Tuning an antibody Fv against an ArsR/SmtB family metalloregulator

The surface this Fv covers runs from a pair of strands, across a proline-rich loop, and onto a helix that exposes both leucines and charged side chains. It belongs to an ArsR/SmtB family metalloregulatory transcription factor from Pseudomonadota. All structures and binding changes here come from computation, and none has been observed in an experiment.

Target sequence: MDRVVFFKCLADATRLRILNLLLCKGELCVCDLMTATQESQPKISRHLALLRTHQILLDERRGQWVYYRLNPDLPPWAELILAQLKPSQDALSTDDLARLDNTCSVNC

Starting Fv: VH: EVQLVESGGGLVQPGGSLRLSCAASGYTFINYKINWVRQAPGKGLEWVGRISPALDITQYSGKFKGRFTISADTSKNTAYLQMNSLRAEDTAVYYCARNNEEYYFAMDVWGQGTLVTVSS VL: DIQMTQSPSSLSASVGDRVTITCRSSQSIYDSNGKNTLEWYQQKPGKAPKLLIYKASSLQSGVPSRFSGSGSGTDFTLTISSLQPEDFATYYCFQKDYFSMTFGQGTKVEIK

The two are predicted to dock like this:
Amino acid sequence: MDRVVFFKCLADATRLRILNLLLCKGELCVCDLMTATQESQPKISRHLALLRTHQILLDERRGQWVYYRLNPDLPPWAELILAQLKPSQDALSTDDLARLDNTCSVNC
Amino acid sequence: EVQLVESGGGLVQPGGSLRLSCAASGYTFINYKINWVRQAPGKGLEWVGRISPALDITQYSGKFKGRFTISADTSKNTAYLQMNSLRAEDTAVYYCARNNEEYYFAMDVWGQGTLVTVSS
Amino acid sequence: DIQMTQSPSSLSASVGDRVTITCRSSQSIYDSNGKNTLEWYQQKPGKAPKLLIYKASSLQSGVPSRFSGSGSGTDFTLTISSLQPEDFATYYCFQKDYFSMTFGQGTKVEIK
Repeated sequence: MDRVVFFKCLADATRLRILNLLLCKGELCVCDLMTATQESQPKISRHLALLRTHQILLDERRGQWVYYRLNPDLPPWAELILAQLKPSQDALSTDDLARLDNTCSVNC
Repeated sequence: EVQLVESGGGLVQPGGSLRLSCAASGYTFINYKINWVRQAPGKGLEWVGRISPALDITQYSGKFKGRFTISADTSKNTAYLQMNSLRAEDTAVYYCARNNEEYYFAMDVWGQGTLVTVSS
Repeated sequence: DIQMTQSPSSLSASVGDRVTITCRSSQSIYDSNGKNTLEWYQQKPGKAPKLLIYKASSLQSGVPSRFSGSGSGTDFTLTISSLQPEDFATYYCFQKDYFSMTFGQGTKVEIK
């Protein structure tokens, strides 16, 4: 993993929100991420594709749905940086989690 | 010297619980993932799961999810395997092994194993 | 899940023989970097496994050069170019997909 590529992947408000949601929840589908962030499907899908292309996220098809999670084989330096995101206190991260917790992921 | 030492094995009755420990030394614990691998007597190796101590994120073989839980305590440089609802088929030697990025995340260091016997 | 099949299950050979062990996966094993995530481990009786080969063909530090790995996709081979008495062991292939990690059933090598 190139360090500059990694930081460029993190240097976006929407991608940081996606990463924080996955750090807190483990795995989520596109509809969960749309609900949490209140962003459109095309926007979320583009950000997920970027993160997947650079191996920050992995995807898994489960029936008709695709689930995303953090790559378990990230370099130790990248994992340590991501660990600093896990205890988020910012208002946007709190709101994202609240919207997800208030809706069931039944149709994901 | 990099070392992993398993402990906590022993004789346990069916339905019982046991927690195995994997004590790590000689390296920076948080920088390496820890795997659990088991081997029933006379049988092959079977991957149980692993943990990233940095992220506190686990993966499990589908066979063990729900009964076995992997955790780590970074202040003690120790990973754990909590085994519940044990059955005779869980009788095995349990190894821990670390992943190393230098060897493309292969398991480069293994402990010597701890025996768990589940018997009436 | 990816299944790994080793062949043969066991073999006997003389010191100095060339020994070949194969490992076949039920589907291609490449990571997102296009690398084959296949490993070979050696286990002697009563001992923990030892890494020999990673990324299908790369030797771990300290592994004798008589060991080599080859293959890609679904078919992989471990070769011992000149069998030595200390090579009596069981050999396991191991695959790492993103979501699946599986050992082969093992190949026991006995020296006559």

Numbering is sequential along each chain, with no antibody scheme applied. Antibody residues are labelled heavy or light, and all others belong to the target.

In the starting model, the heavy chain takes the target's loop and helix. Heavy Lys33 and Ser52 meet Glu79, heavy Arg50 pairs with Asp73, and heavy Ile30 and Leu55 lie along the helix. Light Tyr98 and Phe99 cover the strands, while light Asn33 hydrogen-bonds to Gln55. This design is the first baseline, and each candidate is built from the baseline of the moment and compared with it.

The first candidate, heavy N31S/F105E with light Y98W/F99L, ranks lower. In the baseline, heavy Asn31 touches target Pro76, heavy Phe105 rests against Asp73, and the two light aromatics cover Leu58, Asp59, Glu60 and Arg69. The mutant cannot be placed reliably, so its contacts are unknown. A glutamate next to Asp73 could be repelled, but that is only one possibility among these mutations.

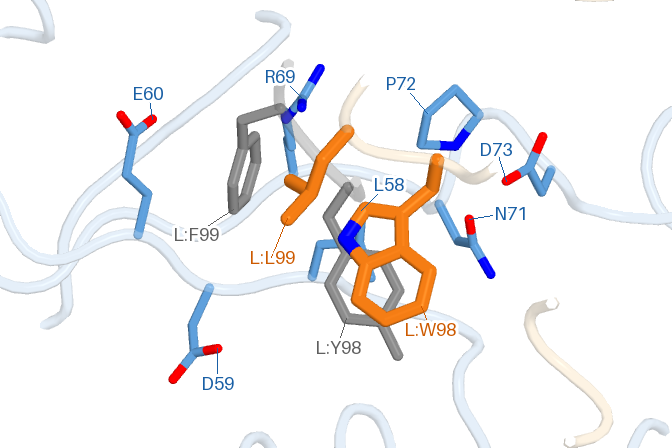
Light Y98W/F99L near target Leu58, Asp59, Glu60 and Arg69, with old side chains in gray, new ones in orange and target residues in blue. Each close-up shows one of several predicted models, with close polar atoms joined by dashes; a bond that most other predictions lack is treated as absent in the text.

Heavy I57L on its own is predicted to be neutral. Isoleucine at this CDR-H2 position only grazes target Leu70, and leucine does the same. Moving a methyl branch at the rim of an interface probably changes little of what is buried, and the baseline stays.

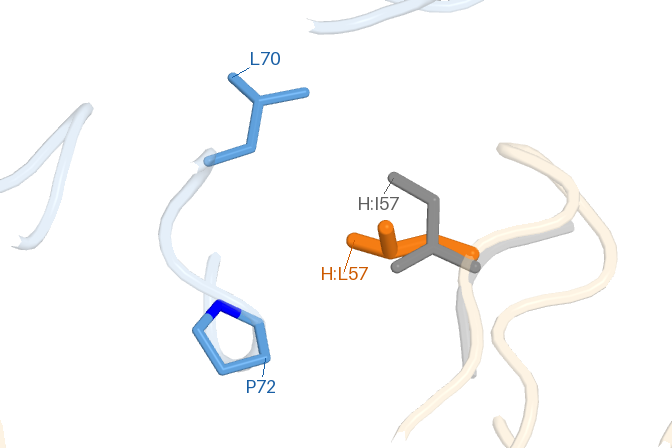
Heavy I57L beside target Leu70 and Pro72.

With light S32R/Y98T/F99A, computed binding is about unchanged. Light Arg32 makes fuller contact with target Gln55 than serine does, and light Thr98 keeps Leu58 while adding a hydrogen bond to Asp73. Light Ala99 gives up the phenylalanine's hold on the strands. The heavy chain's contacts shift too: its Lys33 gains a hydrogen bond to the target's Leu74 backbone and its Ile57 settles against Leu70 and Pro72, while its Asn31, Glu101 and Phe105 lose their partners. Gains and losses seem to cancel, and the mutations are not kept.

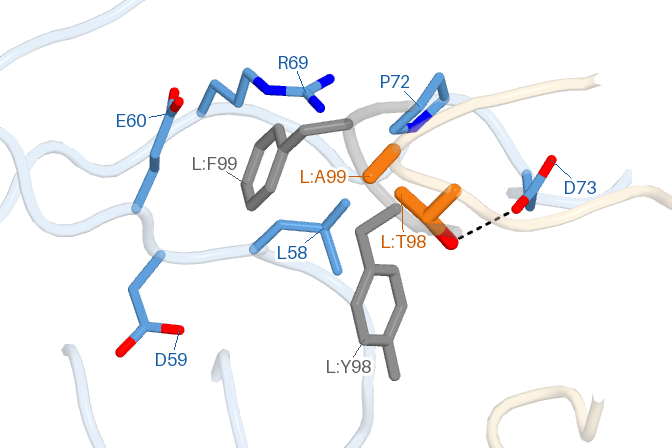
Light Y98T/F99A with target Leu58, Asp59, Glu60, Arg69 and Asp73.

Heavy K33S/R50Y with light F99Y scores far below the baseline. Heavy Lys33 normally forms a salt bridge with target Glu79 and a hydrogen bond to the Pro72 backbone, and heavy Arg50 neutralizes Asp73. No dependable complex emerges for the mutant. Taking both positive charges away from an acidic patch is a likely cause, though the hydroxyl added at light 99, by the strands, cannot be cleared.

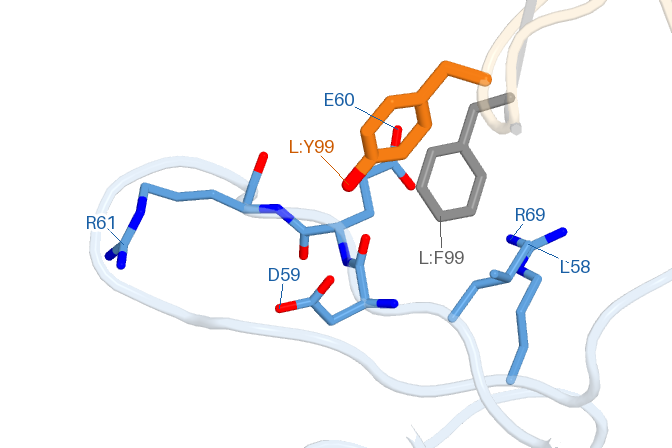
Light F99Y, laid onto the earlier design's pose, near target Leu58, Asp59, Glu60 and Arg69.

The next candidate, heavy E101Y, is expected to be a stronger binder. Glutamate at this CDR-H3 position touches target Pro75, whereas tyrosine spans both Pro75 and Pro76. Proline rings stack well against aromatic faces and offer a carboxylate no charged partner, which plausibly explains the gain. A backbone hydrogen bond also appears between light Ser32 and target Gln55. This single mutation becomes part of the baseline.

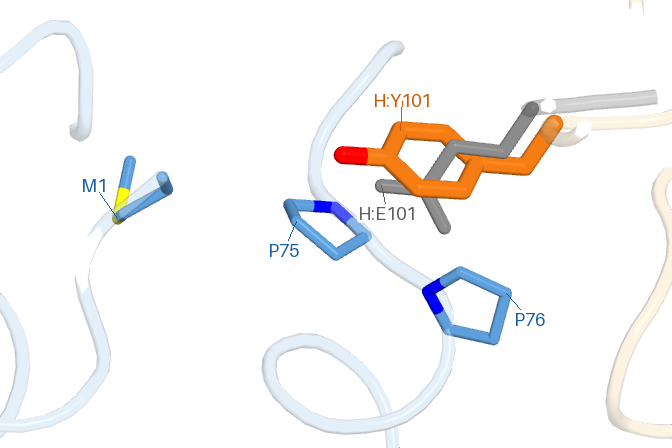
Heavy E101Y next to target Pro75 and Pro76.

Heavy N31L/Y104G with light K96R/Y98R ranks higher. Heavy Leu31 keeps the asparagine's contact with target Pro76 and extends to Leu80, a natural hydrophobic partner. Light Arg96 forms a salt bridge with Asp73, where lysine has no lasting contact. Light Arg98 stays against Leu58 but loses the tyrosine's contact with Pro72, and heavy 104 is uninvolved as either residue. Heavy Lys33 also eases off the Pro72 ring, and light Ser32 off Gln55. The added nonpolar contact and charge pair are reasonable explanations, but neither is tested alone. All four mutations carry forward.

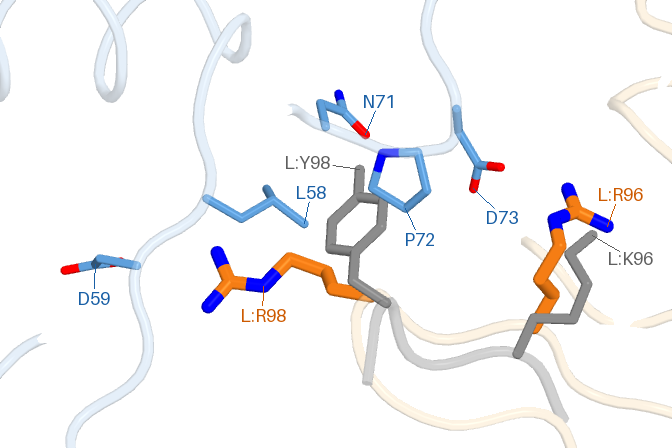
Light K96R/Y98R near target Leu58, Asp59, Pro72 and Asp73.

Computed binding goes down sharply with heavy Y101R. Where tyrosine lies across target Pro75 and Pro76, arginine only skims them, and a new contact between light Phe99 and target Asp59 does not compensate. Since both glutamate and arginine fare worse than tyrosine here, the prolines appear to prefer a neutral ring to a flexible chain of either charge. The tyrosine stays.

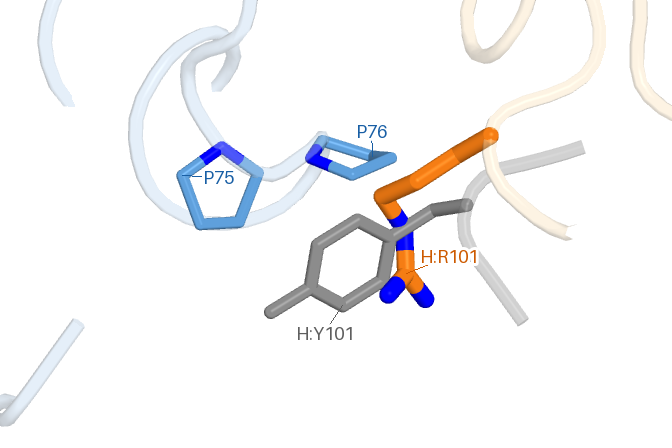
Heavy Y101R against target Pro75 and Pro76.

Heavy K33A/A54Y/I57L with light F99D is predicted to be strongly deleterious. The model finds no convincing placement, so only the old contacts offer clues. Alanine cannot replace heavy Lys33's bonds to target Glu79 and Pro72. Tyrosine may crowd the helix that heavy Ala54 just brushes, and light Asp99 would bring negative charge close to Glu60. Heavy I57L, neutral earlier, is the least likely culprit.

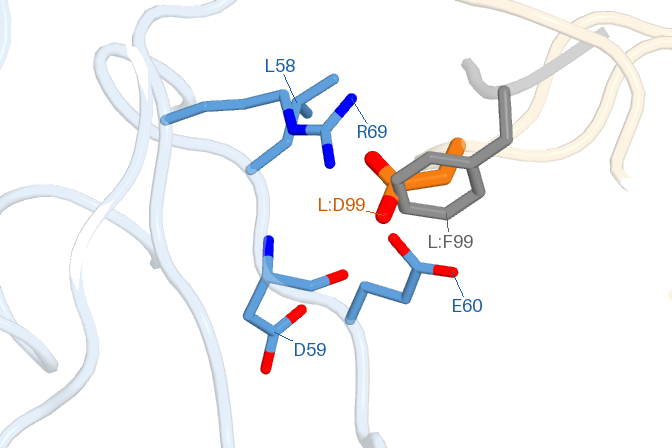
Light F99D near target Leu58, Asp59, Glu60 and Arg69.

The combination of heavy L31I/L55V/F105V and light F99M scores below the baseline. Heavy Ile31 keeps target Leu80 but loses Pro76. Heavy Val55 touches Leu23, Glu79 and Ala83, but lacks the leucine's contact with Leu82 and its backbone hydrogen bond to Lys86. Heavy Val105 no longer reaches Asp73, and light Met99 retains only Glu60. Heavy Lys33 does pick up the Leu74 backbone. Each swap stays hydrophobic, yet together they seem to thin the interface, so shape and reach probably matter as well.

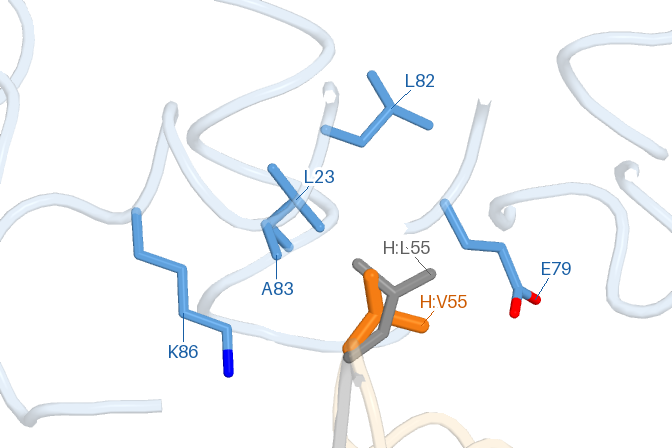
Heavy L55V among target Leu23, Glu79, Leu82, Ala83 and Lys86.

Heavy Y32H with light S32A/D97Y is predicted to be beneficial. The contacts do little to explain why. Heavy 32 and light 97 have no consistent partner before or after, and light Ala32 only brushes target Gln55. Nearby, light Phe99 gains contact with Pro72. Removing an aspartate near an acidic surface, or subtly reshaping the loops, might help, but both ideas are speculative. These mutations join the baseline, in whose model light Arg98 also engages target Asp59.

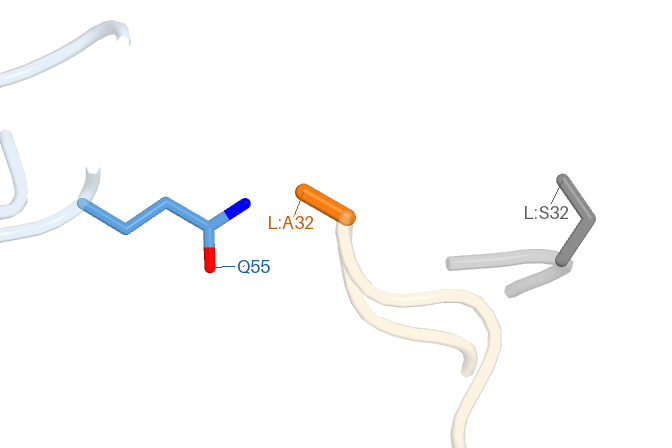
Light S32A near target Gln55, with the old binder laid onto the new pose.

Light R96K/R98H/F99G is expected to be a much weaker binder. Light Lys96 loses the salt bridge to target Asp73 despite keeping the charge, which suggests that arginine's reach and geometry count. Light His98 gives up Leu58 along with the salt bridge and backbone hydrogen bond to Asp59. Light Gly99 has no side chain to cover Leu58, Arg69 and Pro72. Heavy Arg50 takes up Asp73 and heavy Gln59 meets Pro72, but this apparently cannot offset so much lost from CDR-L3.

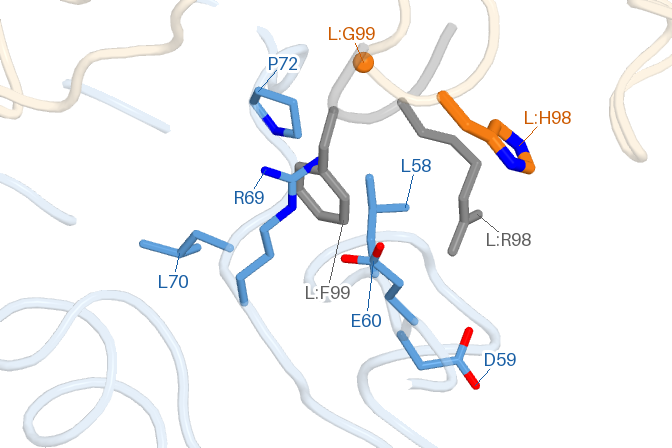
Light R98H/F99G with target Leu58, Asp59, Arg69 and Pro72.

Heavy I57L, tried on the current baseline, ranks about level with it. Isoleucine lightly touches target Leu23 and Leu70, while leucine makes firmer contact with Leu23. An added contact evidently need not change the prediction, and the isoleucine stays.

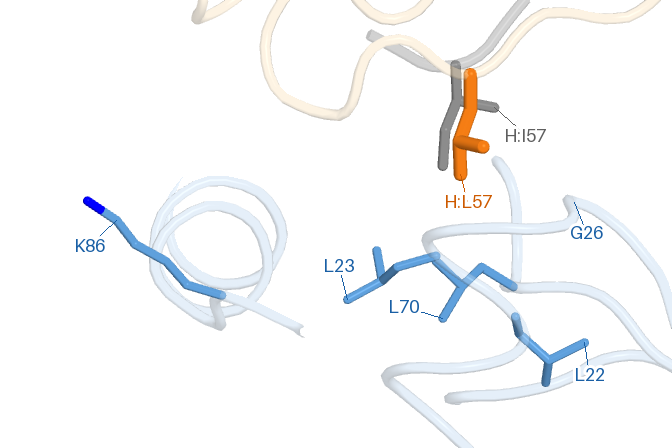
Heavy I57L near target Leu23 and Leu70.

For heavy L55F/Y101N with light F99L, computed binding goes far down. In the baseline, heavy Leu55 fits among target Leu23, Glu79, Leu82 and Ala83, heavy Tyr101 covers the proline pair, and light Phe99 spans Leu58, Arg69 and Pro72. The mutant's position on the target is uncertain. Phenylalanine may be too bulky for the helix site and asparagine too small and polar for the prolines, but the effects cannot be separated.

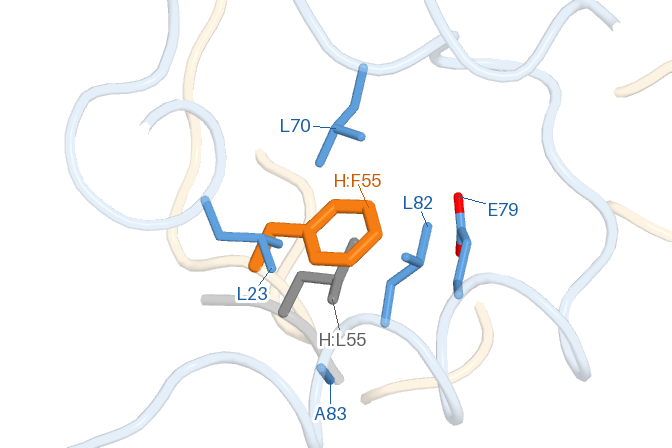
Heavy L55F among target Leu23, Glu79, Leu82 and Ala83.

Heavy Y101F with light N33S/R98Q/F99I ranks lower than the baseline. Heavy Phe101 still covers target Pro75 and Pro76, so that contact does not seem to need the hydroxyl. The visible losses are in the light chain. Light Ser33 drops the hydrogen bond to Gln55, light Gln98 keeps Leu58 but releases Asp59, and light Ile99 holds only Arg69. These are the likelier sources of the decline.

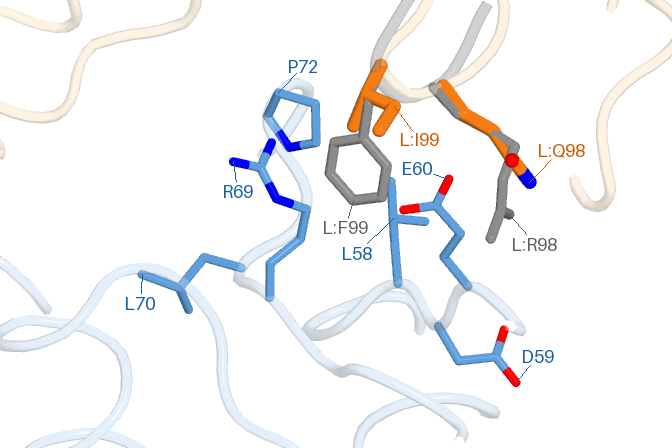
Light R98Q/F99I near target Leu58, Asp59, Arg69 and Pro72.

Heavy K33P alone is predicted to be deleterious. Proline makes neither the salt bridge to target Glu79 nor the hydrogen bond to the Pro72 backbone. Heavy Arg50 steps in at Pro72 and Asp73, but does not replace the charge pairing with Glu79. Proline may also strain the backbone, yet the result agrees with the serine and alanine candidates in suggesting that the lysine is valuable.

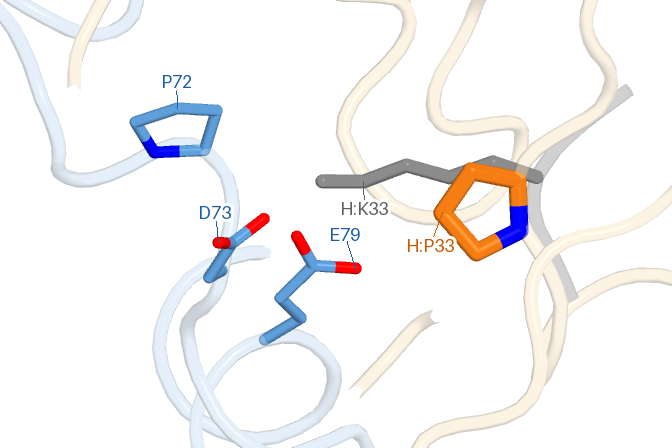
Heavy K33P near target Pro72, Asp73 and Glu79.

The best design overall is the one completed by heavy Y32H and light S32A/D97Y. Relative to the start it carries heavy N31L/Y32H/E101Y/Y104G and light S32A/K96R/D97Y/Y98R. It ranks far higher than the starting Fv, and its interface is predicted with confidence.

Final Fv: VH: EVQLVESGGGLVQPGGSLRLSCAASGYTFILHKINWVRQAPGKGLEWVGRISPALDITQYSGKFKGRFTISADTSKNTAYLQMNSLRAEDTAVYYCARNNYEYGFAMDVWGQGTLVTVSS VL: DIQMTQSPSSLSASVGDRVTITCRSSQSIYDANGKNTLEWYQQKPGKAPKLLIYKASSLQSGVPSRFSGSGSGTDFTLTISSLQPEDFATYYCFQRYRFSMTFGQGTKVEIK

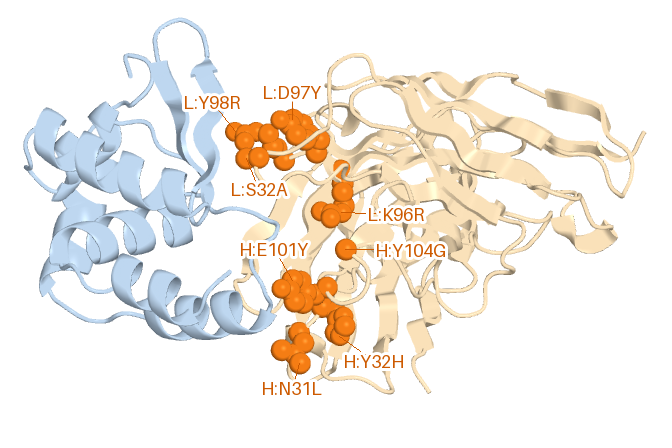
The whole final complex, with the target in pale blue, the binder in pale orange and side chains that differ from the start as orange spheres.

For this target, the predictions favor positive side chains placed at its acidic residues: heavy Lys33 at Glu79, assisted by a hydrogen bond from heavy Ser52, light Arg96 at Asp73, and light Arg98 at Asp59. They favor an aromatic ring at heavy 101 over Pro75 and Pro76. Along the helix they favor aliphatic residues, with heavy Ile30 and Leu31 at Leu80 and heavy Leu55 between Leu23, Leu82 and Ala83. Heavy Phe105 against Asp73, light Phe99 across Leu58, Arg69 and Pro72, and light Asn33 at Gln55 complete the interface.

The evidence is most direct at heavy 33 and 101, where single mutations argue against giving up the lysine or putting a charge over the prolines. Combined mutations suggest caution about resizing heavy Leu55 or removing the light-chain arginines. Light Phe99 looks worth keeping, although one candidate loses it at no net predicted cost, and heavy 57 accepts isoleucine or leucine about equally.